Q: What is the target?

A: It is a carboxymuconolactone decarboxylase-like domain-containing protein from a Zetaproteobacteria bacterium, CG2_30_59_37. The sequence shown may be one domain of it.

Target sequence: MDFTLHTIETAPEAIRPELEGAQKKFGAIPNLYRGLAESPAALKIYLHMSETLYKFGRLTPVEQQVVYLSISAENDCGYCVGAHSTLATMVNMPEEVLVELREKTTLSDLKLDALRRFALSALQNRGGVPEEDLATFAAAGYEQTHAIEVLTILGQKIISNYFNHLTDTPLDPMFAPFAWQAGK

Q: What is the binder, and where does it sit?

A: It is a small protein of 68 residues, built mainly from two helices that both face the target.

Starting binder sequence: NEKEEKIEEFMESYKRMLKMAKRLKRRRAARKNDGDDDDDEYEKDIEEGLKYLKKFFLRALMVMLEEM

Co-folded model of the target and the binder:
Amino acid sequence: MDFTLHTIETAPEAIRPELEGAQKKFGAIPNLYRGLAESPAALKIYLHMSETLYKFGRLTPVEQQVVYLSISAENDCGYCVGAHSTLATMVNMPEEVLVELREKTTLSDLKLDALRRFALSALQNRGGVPEEDLATFAAAGYEQTHAIEVLTILGQKIISNYFNHLTDTPLDPMFAPFAWQAGK
Amino acid sequence: NEKEEKIEEFMESYKRMLKMAKRLKRRRAARKNDGDDDDDEYEKDIEEGLKYLKKFFLRALMVMLEEM
Repeated sequence: MDFTLHTIETAPEAIRPELEGAQKKFGAIPNLYRGLAESPAALKIYLHMSETLYKFGRLTPVEQQVVYLSISAENDCGYCVGAHSTLATMVNMPEEVLVELREKTTLSDLKLDALRRFALSALQNRGGVPEEDLATFAAAGYEQTHAIEVLTILGQKIISNYFNHLTDTPLDPMFAPFAWQAGK
Repeated sequence: NEKEEKIEEFMESYKRMLKMAKRLKRRRAARKNDGDDDDDEYEKDIEEGLKYLKKFFLRALMVMLEEM
């Protein structure tokens, strides 16, 4: 089964406005979007998740990227680590935090590390987060709304991390400065 | 004024991105023991990507200034 990196002209009509919007916003259509466009429903949901989390999320933009990067590195998705490293610098993530996330080490920022640990625990335990990880998360000042948003990001990254593994999505030129390989 | 503040914020964000990209490049070089030809292709890929990011930041800045 072959998957298409759609152009605006080859994509289903229902999703072409979203691809045009991405072209206008980024100057190029991310390859992830070009692949997901085979299912207009999938891409619409994916884009809406990002937009809604950014606009209404209680997790800050930096905190959201901590979760995106933690999950993507754990799932060995080089595309998403590259893309989210780029986005993390755009939202002013501290340099040392980004390096620590990419190297899959404990974060020196204790609050962000509690967030990272909760995200990884939720992923590893299929949502059955052990009481000690939940207690550490709460002690760092995170609440139920943050836990739910971590799960929301996890769901979104299952879509993209798994799609990128399934289809071997090539990394876009604009993400190349932040390219990442698992185990390096 | 408000436009000047937005331009400054944009330039600071772009400078941080360049600094991080250079740091990641240095960390890769520090882990190598030999003069591998892959270094030339890696350098070209990074330079190409940085050109795309510069265009992206300029486009975002222009859209923001037009909205002001």

The target's site has several parts. One helical stretch runs from T86 to E103, broken by a loop at N92, and offers greasy residues (M90, L98, V99) beside acids (E95, E103). Near it lie K24, K25, F26 and G27. The tail adds P173, M174, F175, P177 and F178, with K184 at the end. In the starting model, the binder's helix 1 covers the acids, N92 and F178, while helix 2 covers M90, F26, M174 and P177.

Q: How are the mutants judged?

A: Each is compared with the baseline, the best design so far. Structures and outcomes alike are computed, not measured, so whether any of these designs really binds is unknown.

### L53A

Q: True or false: relative to the baseline, L53A would favor binding to the target.

A: False; binding is predicted to be essentially unaffected, and the baseline stays. L53, on the binder's helix 2, rests against the target's M174 and P177. A53 keeps only a slight touch on both. Meanwhile the binder's F56 gains contact with M174, and V63 with K24. These new contacts may make up for the smaller side chain.

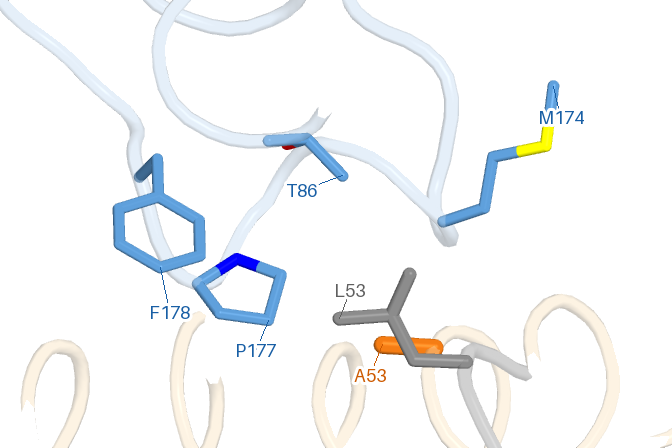
L53A, with the old side chain gray, the new one orange, and the target's T86, M174, P177 and F178 in blue. Here and below, any dashes link polar atoms that lie close in one sampled model; the text follows the consensus of the predictions, so the two can differ.

### L24W + L50I

Q: Is it true that L24W+L50I would leave predicted binding to the target unaffected?

A: Yes, essentially unaffected, so the baseline is kept. On helix 1, L24 lies against the target's R102 and F178. W24 keeps both, adds L98 and V99, and hydrogen-bonds to E95. On helix 2, I50 stays on P177, just as L50 does. Elsewhere, R27 gains a salt bridge with E95 and Y42 reaches A179, but K19 loses its own bridge to E95, and M20 and R23 give up contacts with L98 and V99. The gains and losses plausibly cancel.

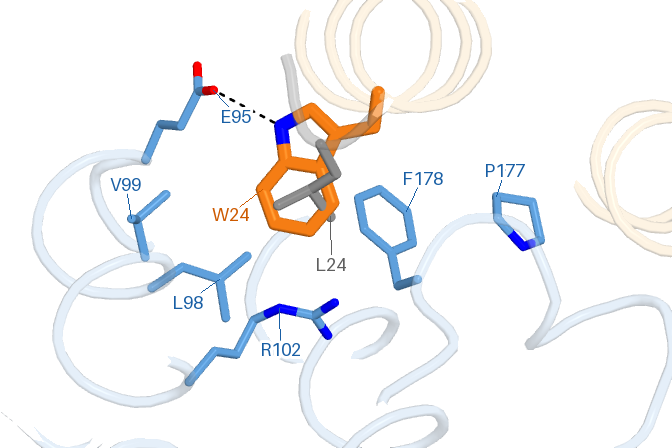
L24W, shown with the target's E95, L98, V99, R102, P177 and F178.

### A21G

Q: Is A21G likely to make the binder stickier toward the target?

A: No, it is predicted to be less sticky, and the baseline stays. A21 sits on helix 1, in light contact with the target's P177 and F178. With glycine there, the model cannot settle how this position meets the target. Glycine has no side chain to offer and tends to loosen a helix, which may be why even so modest a change costs something.

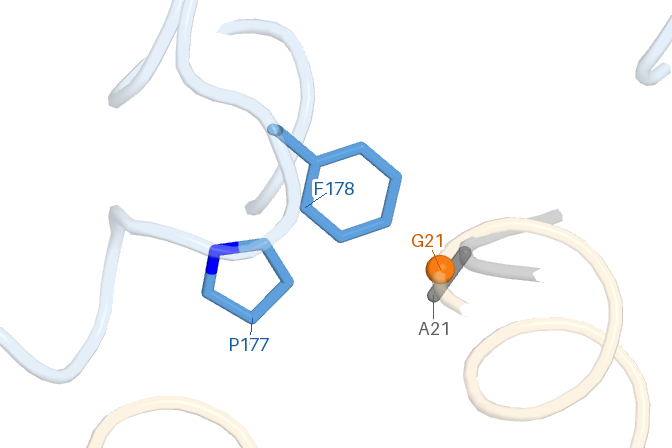
A21G, shown with the target's P177 and F178.

### R16G

Q: Could you be kind and say whether after R16G the binder is expected to attach to the target better than before?

A: No, about as before, so the baseline does not move. R16, on helix 1, rests on the target's N92 and hydrogen-bonds to it. G16 has no steady contact with the target at all. Since the prediction hardly changes, the link to N92 probably contributes little in this design.

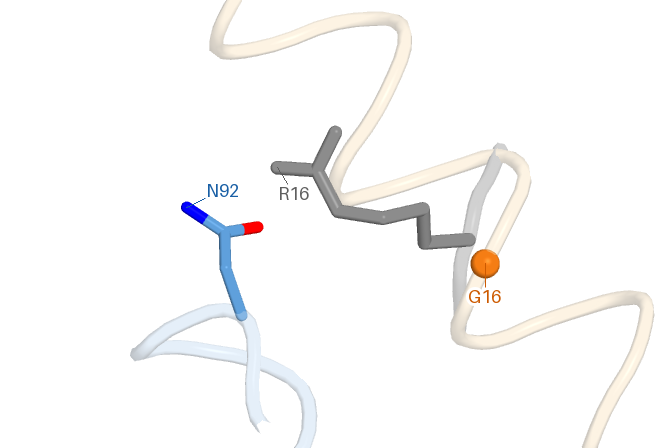
R16G, shown with the target's N92.

### R16E

Q: True or false: relative to the baseline, R16E would favor binding to the target.

A: False; it is predicted to disfavor binding, and the baseline stays. The same R16, with its hydrogen bond to the target's N92, now becomes an acid, and the model gives no dependable placement for E16. Losing the arginine cannot be the whole story, because R16G loses it too and comes out about level. The likelier problem is the negative charge itself, on a side of the binder that faces the target's acidic helix.

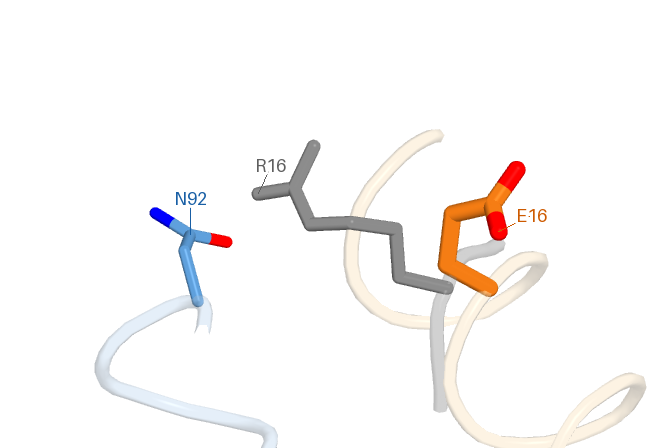
R16E, shown with the target's N92.

### F56Y

Q: Is it true that F56Y would leave predicted binding to the target unaffected?

A: Yes, essentially unaffected; the baseline remains. F56, on helix 2, lies against the target's F26 and M90. The model is unsure where Y56 goes, so its contacts cannot be compared with the old ones. Tyrosine keeps the aromatic ring and adds one polar group, which may be why the change is tolerated.

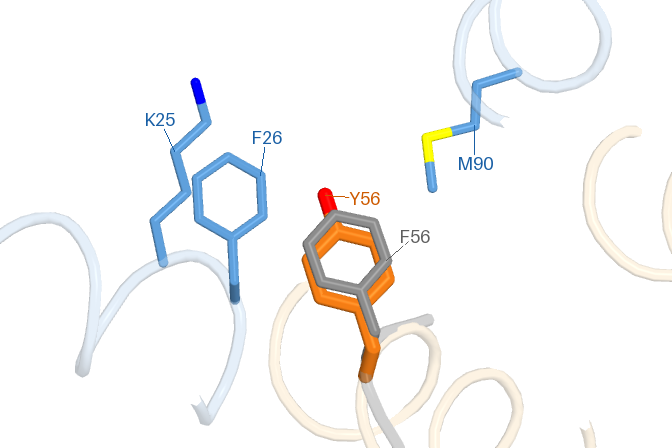
F56Y, shown with the target's K25, F26 and M90.

### M17F + R59L

Q: Is M17F+R59L likely to make the binder stickier toward the target?

A: No, it is predicted to be less sticky, and the baseline stays. M17, on helix 1, touches the target's M90 and F178; R59, on helix 2, lies on G27. Neither F17 nor L59 is placed with confidence, so the contacts do not explain the drop. The two changes come together, and the blame cannot be divided between them.

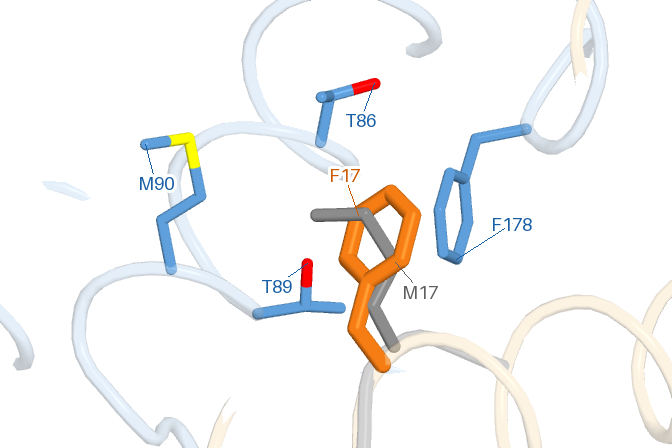
M17F, shown with the target's T86, T89, M90 and F178.

### M20T

Q: Could you be kind and say whether after M20T the binder is expected to attach to the target better than before?

A: No, about as before, and the baseline is unchanged. M20, on helix 1, spreads over the target's T89, E95, L98, V99 and F178. The shorter, more polar T20 keeps only F178. K19 also loses its salt bridge with E95, and R23 its contact with V99. That so much contact can go without a predicted penalty is surprising, and the contacts do not explain it.

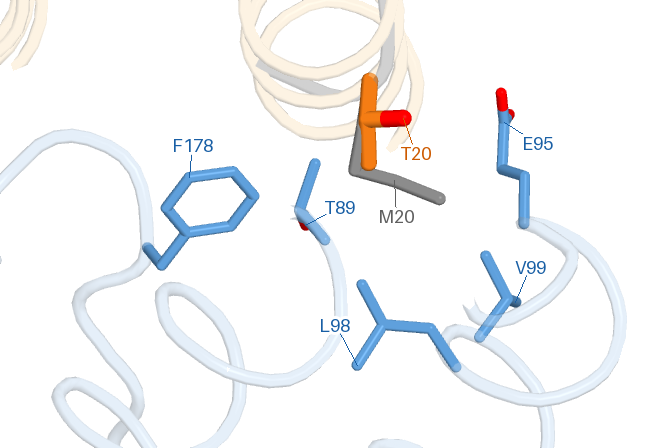
M20T, shown with the target's T89, E95, L98, V99 and F178.

### M17A + R27K

Q: True or false: relative to the baseline, M17A+R27K would favor binding to the target.

A: True; it is predicted to favor binding, and this mutant becomes the new baseline. On helix 1, M17 gives up the target's M90 and F178, and the smaller A17 rests on T89. R27 has a salt bridge with E103, while K27 shows no steady contact. The whole binder shifts: A21 now meets F178, F56 meets T86 and F57 meets T89. In exchange, K19 loses its bridge to E95, M20 its contact with T89 and R23 its contact with V99. Less bulk at position 17 may allow the new fit, but the two changes are not separated.

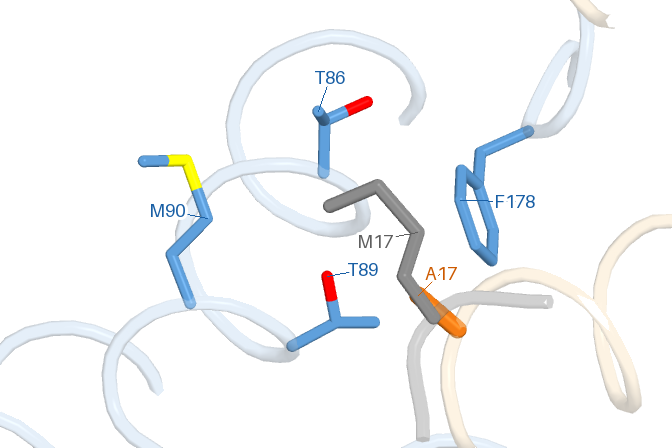
M17A, shown with the target's T86, T89, M90 and F178.

### A17M + K27G

Q: Is it true that A17M+K27G would leave predicted binding to the target unaffected?

A: No, predicted binding drops by a large margin, so the baseline stays. A17M restores the starting residue where A17 rests on the target's T89, while K27G removes a lysine that has no steady contact. Neither new residue is placed reliably. Bulk returns at 17, and at 27 a positive charge disappears in favor of a helix-loosening glycine. Either could hurt, and this mutant cannot say which does.

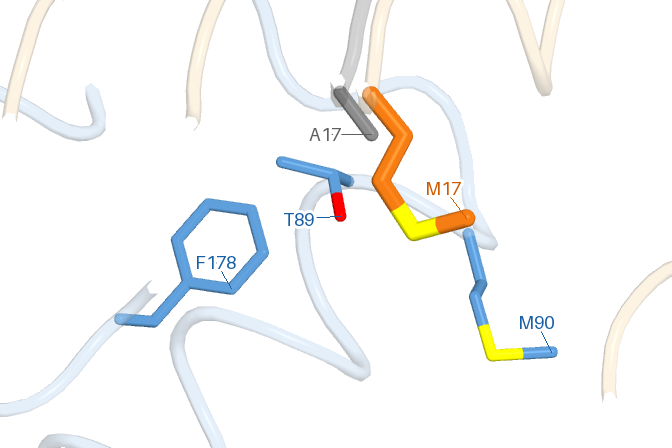
A17M, shown with the target's T89, M90 and F178.

### R59S

Q: Is R59S likely to make the binder stickier toward the target?

A: Yes, it is predicted to be much stickier, and it becomes the new baseline. R59, on helix 2, lies on the target's G27, whereas S59 only grazes K24, K25, F26 and G27. Nearby, the binder's K55 now lies on G27 and hydrogen-bonds to its backbone, and L53 gains P177. S13 loses a hydrogen bond to N92, and F57 its contact with T89. A likely reason is that a small, neutral serine removes a positive charge from beside the target's two lysines.

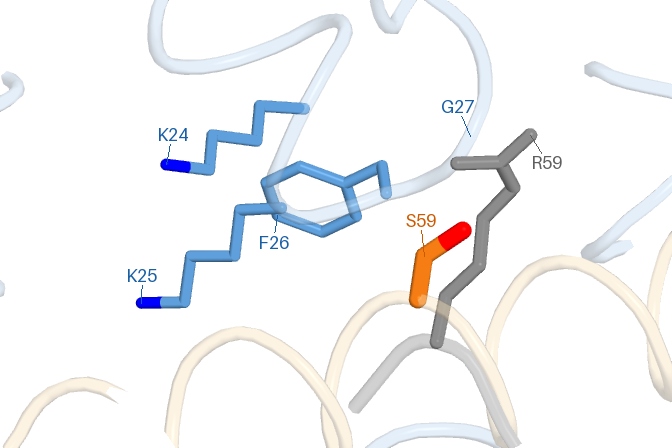
R59S, shown with the target's K24, K25, F26 and G27.

### K55H

Q: Could you be kind and say whether after K55H the binder is expected to attach to the target better than before?

A: No, it is predicted to attach far less well, and the baseline stays. K55, on helix 2, lies on the target's G27 and hydrogen-bonds to its backbone. H55 still lies on G27 but loses that bond. Other contacts go too: F10 with M90, L53 with P177 and F56 with M174. S13 regains its hydrogen bond to N92, which evidently does not compensate. Histidine is shorter than lysine and probably cannot replace its polar reach.

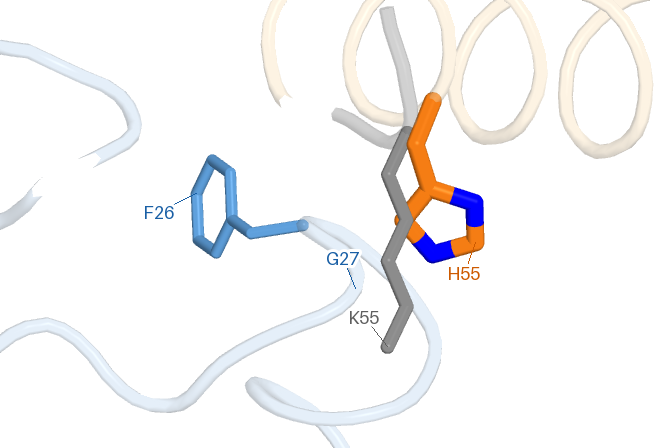
K55H, shown with the target's F26 and G27.

### S13R

Q: True or false: relative to the baseline, S13R would favor binding to the target.

A: False; it is predicted to disfavor binding strongly, and the baseline stays. S13, on helix 1, lightly touches the target's T89, M90 and N92. R13 looks better on paper, lying on N92 and hydrogen-bonding to the backbone of M90. I46, E48 and Y52 also pick up contacts, with A176, P173 and A28. But F10 leaves M90, L53 leaves P177, and K55 loses its bond to G27's backbone. The bulky arginine may gain its own contacts by disturbing better ones.

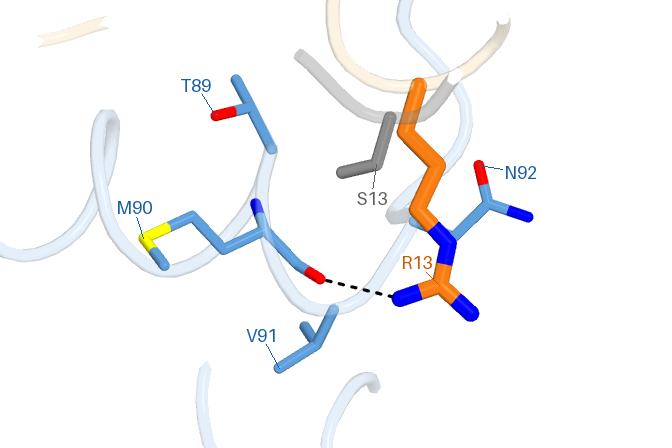
S13R, shown with the target's T89, M90, V91 and N92.

### M20I

Q: Is it true that M20I would leave predicted binding to the target unaffected?

A: Yes, essentially unaffected, and the baseline remains. In this baseline, M20 touches the target's T89, E95 and F178; I20 keeps E95 and F178. S13 gains a hydrogen bond to N92, R23 lies on E95 and L53 reaches F178. One greasy side chain replaces another of similar size, which fits the small effect.

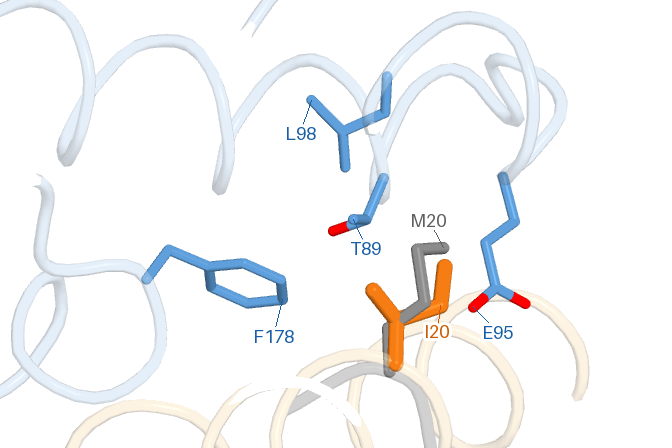
M20I, shown with the target's T89, E95, L98 and F178.

### R31K + E43R

Q: Is R31K+E43R likely to make the binder stickier toward the target?

A: No, its stickiness is predicted to be about unchanged, and the baseline stays. R31, on helix 1, and E43, on helix 2, have no steady contact with the target, and neither do K31 and R43. Changes this far from firm contact would be expected to matter little, even though E43R reverses a charge.

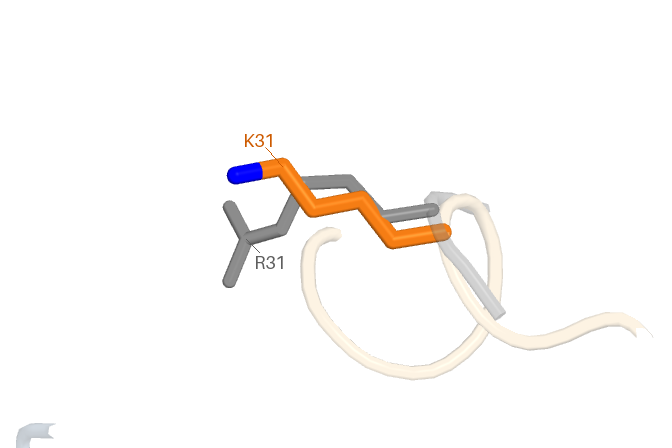
R31K, where no target residue is close enough to be drawn.

### M20I + I46V

Q: Could you be kind and say whether after M20I+I46V the binder is expected to attach to the target better than before?

A: Yes, it is predicted to attach better, and it becomes the new baseline. I20 again keeps the target's E95 and F178 and gives up T89. On helix 2, V46 stays on P177, as I46 does. S13 hydrogen-bonds to N92, A21 meets P177 and R23 lies on E95. M20I alone comes out level, so the gain seems to need I46V, by itself or in partnership. The contacts do not show why trimming that side chain helps.

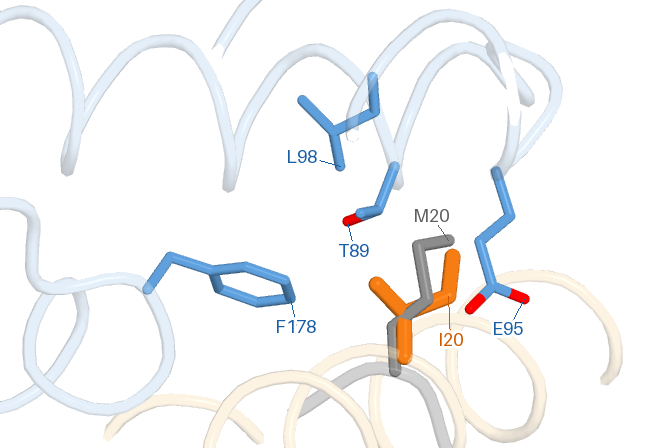
M20I, shown with the target's T89, E95, L98 and F178.

### The overall best

Q: Which design comes out best?

A: The M20I+I46V mutant, which also carries M17A, R27K and R59S. It is predicted to bind far better than the starting design.

Final binder sequence: NEKEEKIEEFMESYKRALKIAKRLKRKRAARKNDGDDDDDEYEKDVEEGLKYLKKFFLSALMVMLEEM

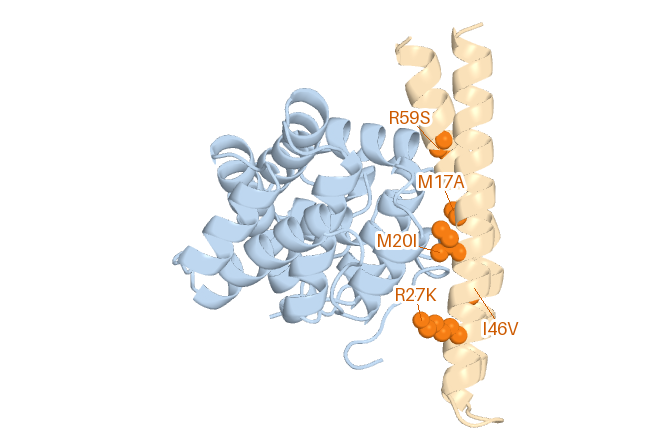
The whole final complex, with the target pale blue, the binder pale orange, and side chains that differ from the start as orange spheres.

### What this target wants

Q: What do the predictions favor in a binder here?

A: They favor a greasy core framed by well-placed charges. In the final model, F56 is the centerpiece, touching the target's F26, T86, L87, M90, M174 and F175. An aromatic ring suits it, and tyrosine is tolerated. F10 and F57 add to the cover on M90. V46, L50 and L53 lie along P177, where medium or small greasy side chains fit; L53A costs little in the starting design.

On helix 1, position 20 accepts methionine, isoleucine or even threonine. Position 21 prefers alanine to glycine. Small also looks good at 17, though every test there comes with a second change.

Charge should answer charge. R23 and K27 pair with the target's acids E95 and E103, and E66 pairs with K24. K55 deserves protection, because its bond to G27's backbone is lost in both K55H and S13R, two strongly disfavored mutants.

Q: What is best avoided?

A: An acid at 16, where losing the arginine is harmless but reversing its charge is not; an arginine at 13, despite its new contacts; and a positive charge at 59, beside K24 and K25, where serine is much preferred. R28 and K32 still sit near the target's K184 with like charge, a possible weakness that no mutant here tests.